# Side-chain swaps in a minibinder for an Imm59 family immunity protein

The target is an Imm59 family immunity protein from Lactococcus sp.

Target sequence: MKIKELREYVEDNNPYNELFSILSSSSLTSDQLRLDYKNNQYSVYMTSEKATAEGVQYFDEEPQAVDNFRVRWEAGLRAVKRRQV

Starting binder sequence: GVDKKEVEKKAEEIEKLLKEIDKLADEISKDPKKAKKLDQKKLFKLNQPKPIVGEATTEEDVKLLDKWIEELKAFKKELEEILAQ

Predicted complex (target, then binder):
Amino acid sequence: MKIKELREYVEDNNPYNELFSILSSSSLTSDQLRLDYKNNQYSVYMTSEKATAEGVQYFDEEPQAVDNFRVRWEAGLRAVKRRQV
Amino acid sequence: GVDKKEVEKKAEEIEKLLKEIDKLADEISKDPKKAKKLDQKKLFKLNQPKPIVGEATTEEDVKLLDKWIEELKAFKKELEEILAQ
């Protein structure tokens, strides 16, 4: 899956505003799953309640970064969807 | 370096807390009135795999593990209070 396809997939399944950012120039917001590309590296991380990056994982290649983001996204979404009223 | 046995102990604590939270959220979801009180954003955030669990190598990584444990304990208490209503 390419990043463009990942973005479309995530946008189509987004239950809440601003849960994610994929290759966006937007500033960090709190409690957001992000995929960034900088200095020839992809990074995937969850922002803190203070909008800081925590537990950043780095990847040299797009497929690995996309897969890491997708696994995190799907786990979080599954937890929410399983308990929607 | 970081004590690997301490890291493994913290990872086991996180896994235990996630299982307890999962069970509490499922019980809350059986009652639509209580299910409305579930914090969906916290469910999304706290149910994602954390990349440094089991792979923590720095003192900062250990501090992040401790922070996640405290967040999980606080969320567990929140869910217990919802069930008690």

All structures and outcomes below are model-based predictions, and none has been checked by experiment.

## Step 1: D22Q + K67Y

Swapping D22Q + K67Y into the starting binder is predicted to impair binding, so the parent sequence (the best design so far) stays. The binder's Asp22 forms salt bridges with the target's Arg82 and Arg83, and its Lys67 with the target's Glu49 and Glu54. The variant cannot be placed reliably. Both swaps remove a complementary charge, so either could be responsible.

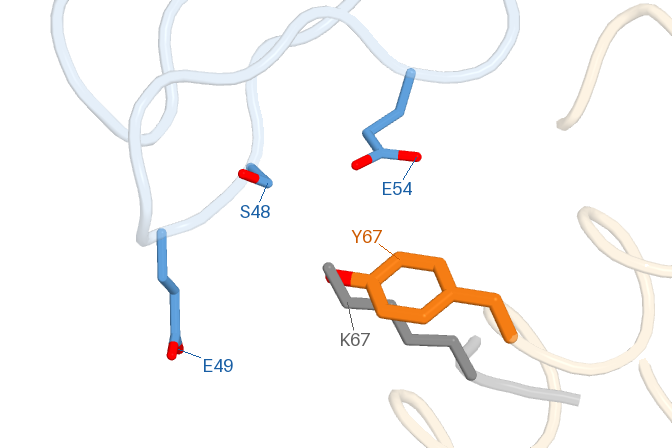
K67Y beside the target's Ser48, Glu49 and Glu54, with the old side chain gray, the new one orange and target residues blue. The close-ups each come from a single predicted structure, whose polar contacts are dashed; the text follows the consensus of the predictions, so the two can differ.

## Step 2: A25T + K41R

A25T + K41R leaves predicted binding about level and is not kept. The binder's Thr25 adds a hydrogen bond to the target's Arg83. Arg41 gives up lysine's packing against the target's Leu19 and Asp31 for a salt bridge with Glu18 and a hydrogen bond to the Ser30 backbone. The new polar bonds may merely repay the lost packing and the cost of shedding water.

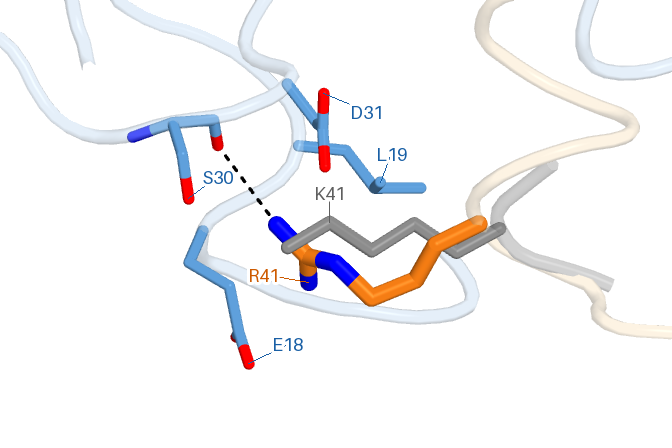
K41R with the target's Glu18, Leu19, Ser30 and Asp31.

## Step 3: S29N + F44M + Q48F

With S29N + F44M + Q48F, computed binding goes up, and this becomes the parent sequence. In the binder's third helix, Gln48 lay against the target's Arg72, whereas Phe48 settles among Leu19, Leu33, Met46, Trp73 and Gly76. The flexible Met44 keeps most of Phe44's partners, cedes the target's Met46 and reaches Pro15, Tyr16 and Val80. Asn29 rests on the target's Arg83 as serine did. Fuller coverage of a hydrophobic patch probably explains the gain, though no swap is isolated.

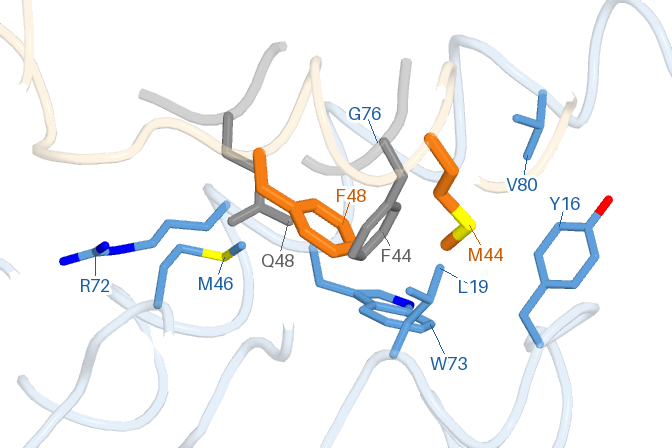
F44M + Q48F with the target's Tyr16, Leu19, Met46, Arg72, Trp73, Gly76 and Val80.

## Step 4: E55A + K67E

E55A + K67E gives a predicted loss and is dropped. Ala55, in a binder loop, cannot make glutamate's hydrogen bond to the target's Gln57. At binder position 67, salt bridges to the target's Glu49 and Glu54 give way to a negative charge near Glu54. Together with step 1, this suggests that a positive charge suits that acidic spot.

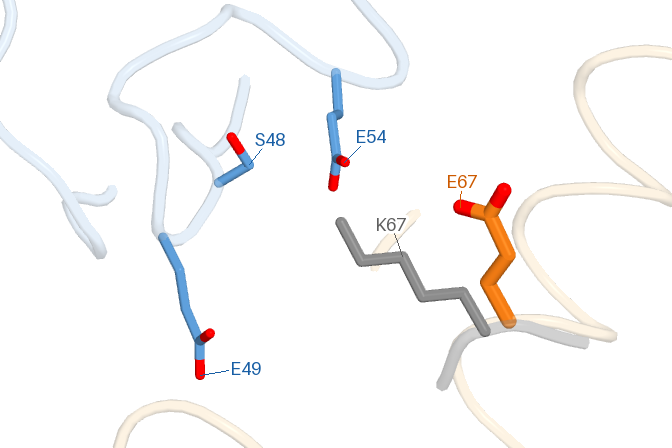
K67E with the target's Ser48, Glu49 and Glu54.

## Step 5: A25R + D26T

The A25R + D26T variant is predicted to bind far more weakly, and the parent sequence stands. In the binder's first helix, Ala25 touches the target's Arg83 and Asp26 pairs with its charge. No dependable pose emerges for the variant, but removing an acid while adding a bulky positive group beside arginine is plausibly unfavorable on both counts.

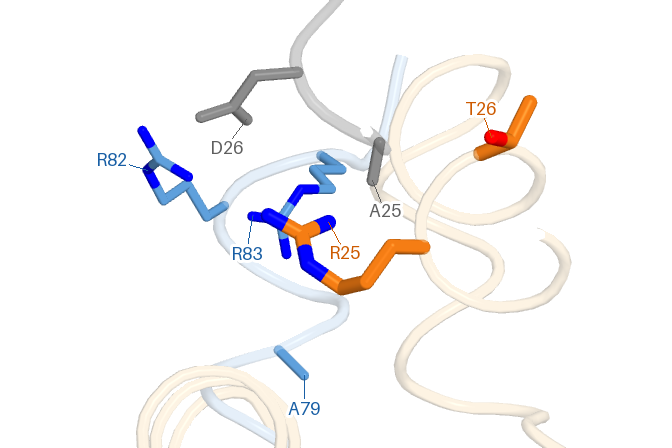
A25R + D26T laid onto the earlier design's pose, with the target's Ala79, Arg82 and Arg83.

## Step 6: K41E + F48S

K41E + F48S is predicted to diminish binding sharply and is discarded. The variant's placement is uncertain, so the explanation rests on the old contacts. The binder's Lys41 now pairs with the target's Glu18, which a glutamate would repel. Serine is also too small and polar to replace Phe48 in the hydrophobic patch around the target's Leu33 and Trp73.

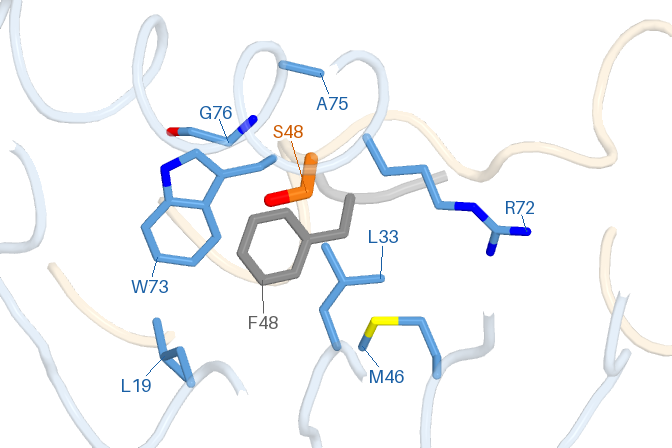
F48S laid onto the earlier design's pose, with the target's Leu19, Leu33, Met46, Arg72, Trp73, Ala75 and Gly76.

## Step 7: K41G + K50G + L64F

Computed binding hardly moves with K41G + K50G + L64F, and the parent sequence is retained. The binder's Gly41 loses the salt bridge to the target's Glu18, and position 50 loses a backbone hydrogen bond to Arg72. Phe64 spreads beyond leucine's partner, the target's Glu54, to Met46 and Gly55. Gains may offset losses here, but Lys41 appears dispensable.

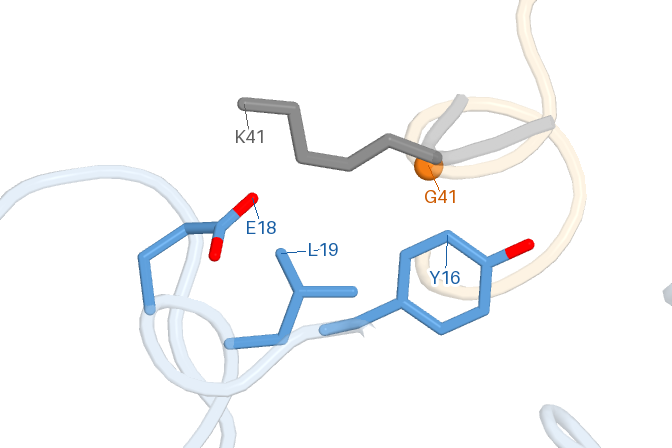
K41G with the target's Tyr16, Glu18 and Leu19.

## Step 8: Q40E + N47D

Q40E + N47D brings a large predicted loss and is set aside. The binder's Gln40 touches the target's Tyr16 and hydrogen-bonds to the Arg83 backbone, while Asn47 lies against Ala79. The variant has no trustworthy pose. Although the new side chains keep nearly the same shapes, their charges may be costly to bury against these uncharged groups.

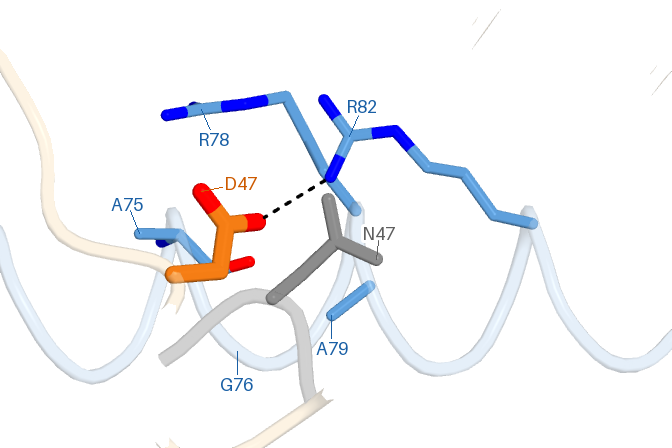
N47D with the target's Ala75, Gly76, Arg78, Ala79 and Arg82.

## Step 9: N29D + P49E

N29D + P49E is predicted to impair binding severely, so neither swap is carried forward. The binder's Asn29 leans on the target's Arg83, and Pro49 meets Arg72 through packing and a backbone hydrogen bond. Acids near arginines might seem attractive, yet the variant finds no convincing position. Losing proline's backbone constraint could matter, but the contacts do not settle the cause.

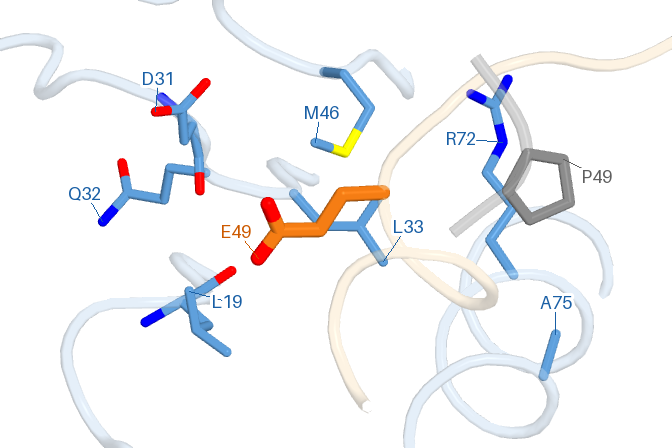
P49E laid onto the earlier design's pose, with the target's Leu19, Asp31, Gln32, Leu33, Met46, Arg72 and Ala75.

## Step 10: Q40L + N47S

Q40L + N47S is predicted to boost binding and becomes the parent sequence. The binder's Leu40 trades glutamine's Tyr16 contact and backbone hydrogen bond for packing against the target's Val80 and Arg83. The smaller Ser47 only grazes the target's Ala75, Gly76 and Ala79. Leucine suits both valine and the aliphatic stem of arginine, so it may extend the hydrophobic contact area.

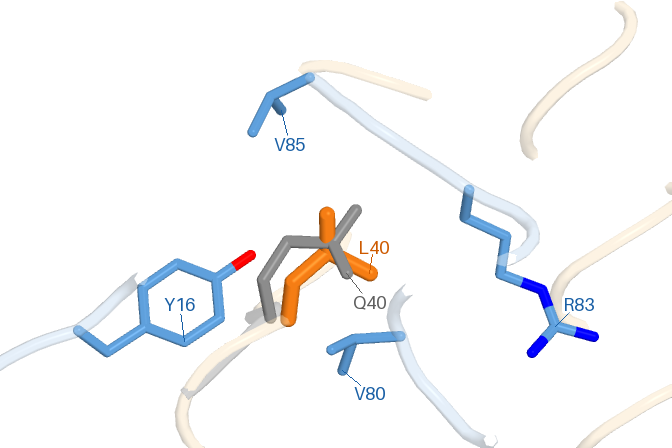
Q40L with the target's Tyr16, Val80, Arg83 and Val85.

## Step 11: S47T + I52N

Computed binding goes down steeply with S47T + I52N, which is not adopted. The binder's Thr47 presses on the target's Ala79 more than serine does. In the following loop, Ile52 covered the target's Val71 and Arg72, but Asn52 leaves them and just brushes Gln57. Lost nonpolar packing is a likely cause, although threonine's branching could also disfavor the helix.

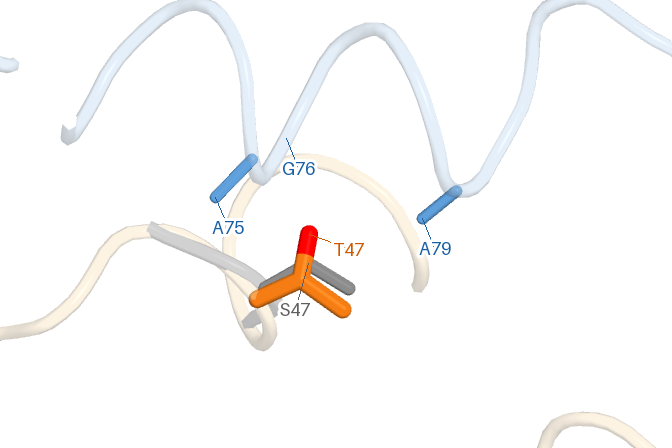
S47T with the target's Ala75, Gly76 and Ala79.

## Step 12: K45L

K45L makes no appreciable difference to predicted binding and is not kept. The binder's Lys45 forms a salt bridge with the target's Asp31. Leucine loses that pairing but still touches Asp31 and adds Leu19. Either the new packing compensates, or the salt bridge is worth little.

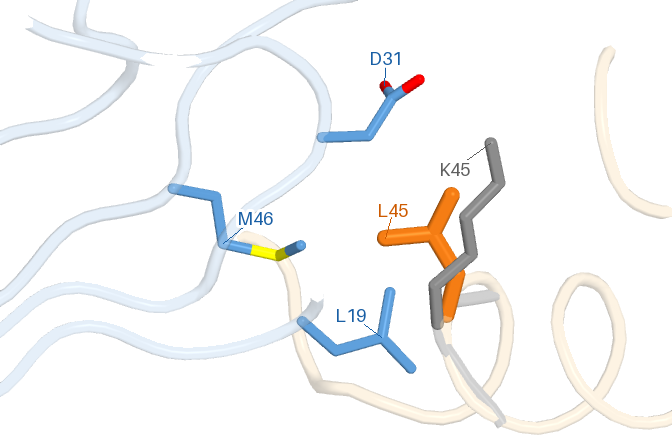
K45L with the target's Leu19, Asp31 and Met46.

## Step 13: K45A

K45A is also predicted to bind about as well as the parent sequence, which keeps its lysine. The binder's Ala45 has no salt bridge and only skims the target's Leu19, Asp31 and Met46. With little packing to compensate, this suggests that lysine's pairing with Asp31 contributes little, as is common for charges accessible to water.

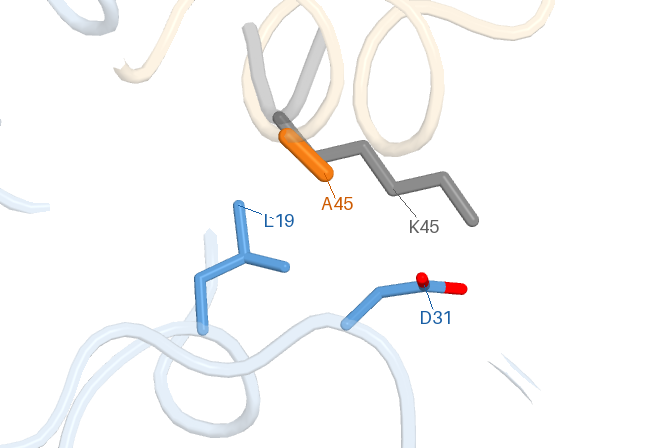
K45A with the target's Leu19 and Asp31.

## Step 14: K50E + I52E

K50E + I52E is predicted to diminish binding and is dropped. Binder positions 49 and 50 lose their backbone hydrogen bonds to the target's Arg72. Glu52 abandons isoleucine's place on the target's Val71 and Arg72 and makes only glancing contact with Gln57 and Asn68. As in step 11, a polar residue at 52 accompanies a loss, again alongside another swap.

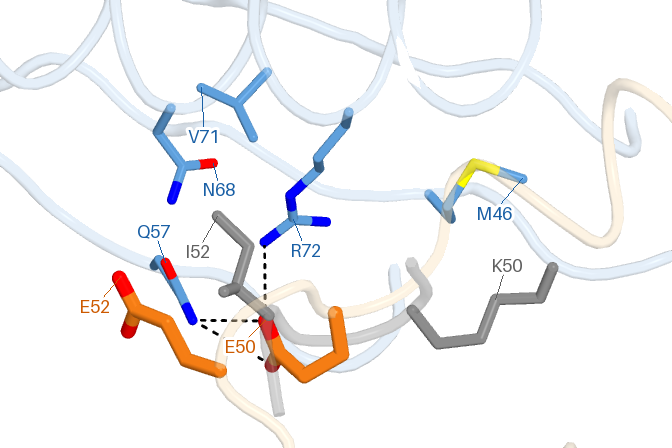
K50E + I52E with the target's Met46, Gln57, Asn68, Val71 and Arg72.

## Step 15: D26P + K50Y + L64M

A large predicted loss follows D26P + K50Y + L64M, leaving the parent sequence in place. The binder's Pro26 forfeits the salt bridge to the target's Arg83, and proline tends to distort helices. Tyr50 has no lasting target contact, while Met64 keeps the target's Glu54 and adds Gly55. The binder's Leu40 and Leu43 also slip off the target's Val80. D26P is the likeliest cause, consistent with step 5.

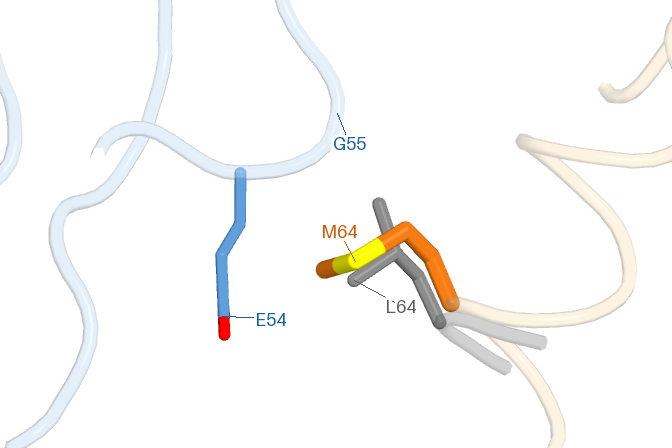
L64M with the target's Glu54 and Gly55.

## Step 16: K50A

The K50A variant is predicted to bind more tightly and becomes the parent sequence. The binder's Ala50 makes no consistent target contact, and the backbone hydrogen bonds from positions 49 and 50 to the target's Arg72 disappear. Instead, the binder's Pro49 meets the target's Met46, and Pro51 rests on Val71 and Arg72. Similar shifts occur in step 7 without a gain, so these contacts alone do not explain the result.

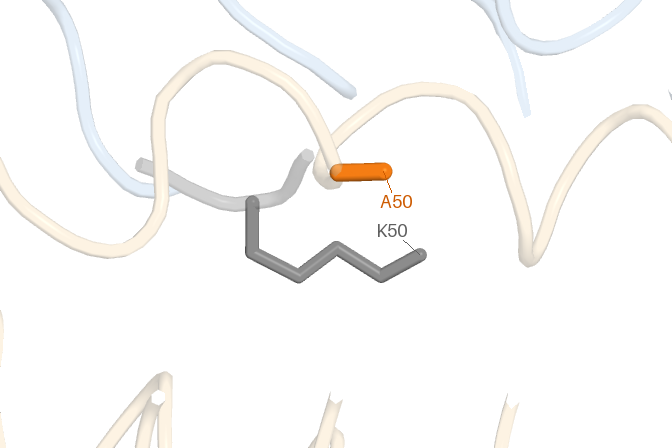
K50A, with the old binder laid onto the new pose and no target residue close enough to be drawn.

## Step 17: S47N

Restoring asparagine with S47N leaves computed binding essentially unchanged, so serine stays. The binder's Asn47 sits against the target's Ala79, which serine only grazes. Since the two residues seem interchangeable here, Q40L probably supplies most of the gain in step 10.

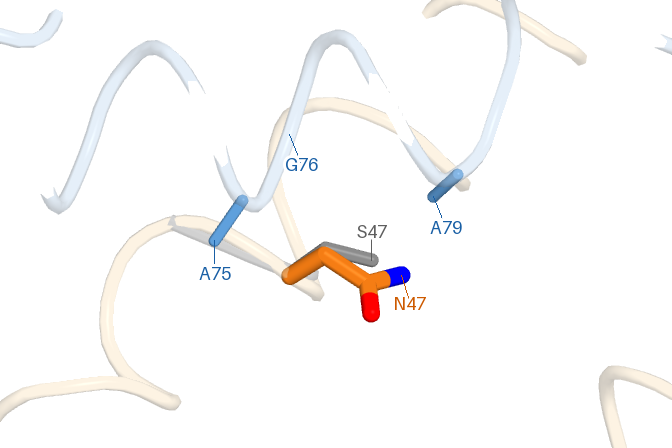
S47N with the target's Ala75, Gly76 and Ala79.

## Step 18: T57S

T57S is predicted to be neutral and is not kept. Neither threonine nor serine at this binder loop position holds a contact with the target, so removing a methyl group would be expected to matter little.

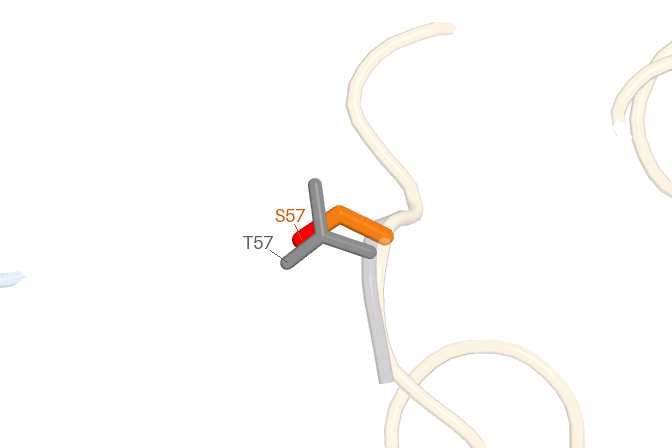
T57S, with no target residue close enough to be drawn.

## The resulting design

The best design comes from step 16 and carries S29N + Q40L + F44M + N47S + Q48F + K50A. It is predicted to bind far more tightly than the starting binder, with a confidently modelled interface.

Final binder sequence: GVDKKEVEKKAEEIEKLLKEIDKLADEINKDPKKAKKLDLKKLMKLSFPAPIVGEATTEEDVKLLDKWIEELKAFKKELEEILAQ

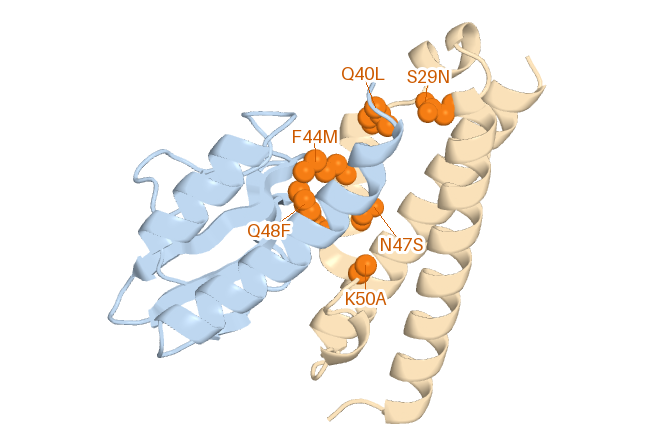
The whole final complex, with the target pale blue, the binder pale orange and side chains that differ from the start as orange spheres.

## What this target wants from a binder

The predictions favor a hydrophobic face on the binder's third helix. Phe48 and Met44 cover the target's patch around Leu19, Leu33, Met46, Trp73 and Leu77, while Leu40 and Leu43 meet its Val80. In the next loop, nonpolar Pro51 and Ile52 cover the area around the target's Val71 and Arg72. Alanine is favored over lysine at binder position 50, and a small neutral residue, serine or asparagine, suits 47.

Around this core, the predictions favor complementary charges: the binder's Asp22 and Asp26 facing the target's Arg82 and Arg83, and its Lys67 facing Glu49 and Glu54. Not every salt bridge matters equally, since the binder's Lys45, and apparently Lys41, can be replaced by neutral residues at little predicted cost.

Predicted losses accompany removal of the charges at binder positions 22, 26 and 67, acids at 40, 41 or 47, polar replacements at 48 or 52, arginine at 25, proline at 26 and the N29D + P49E pair. All come from combined swaps, so they mark changes to avoid without establishing the cost of any one alone.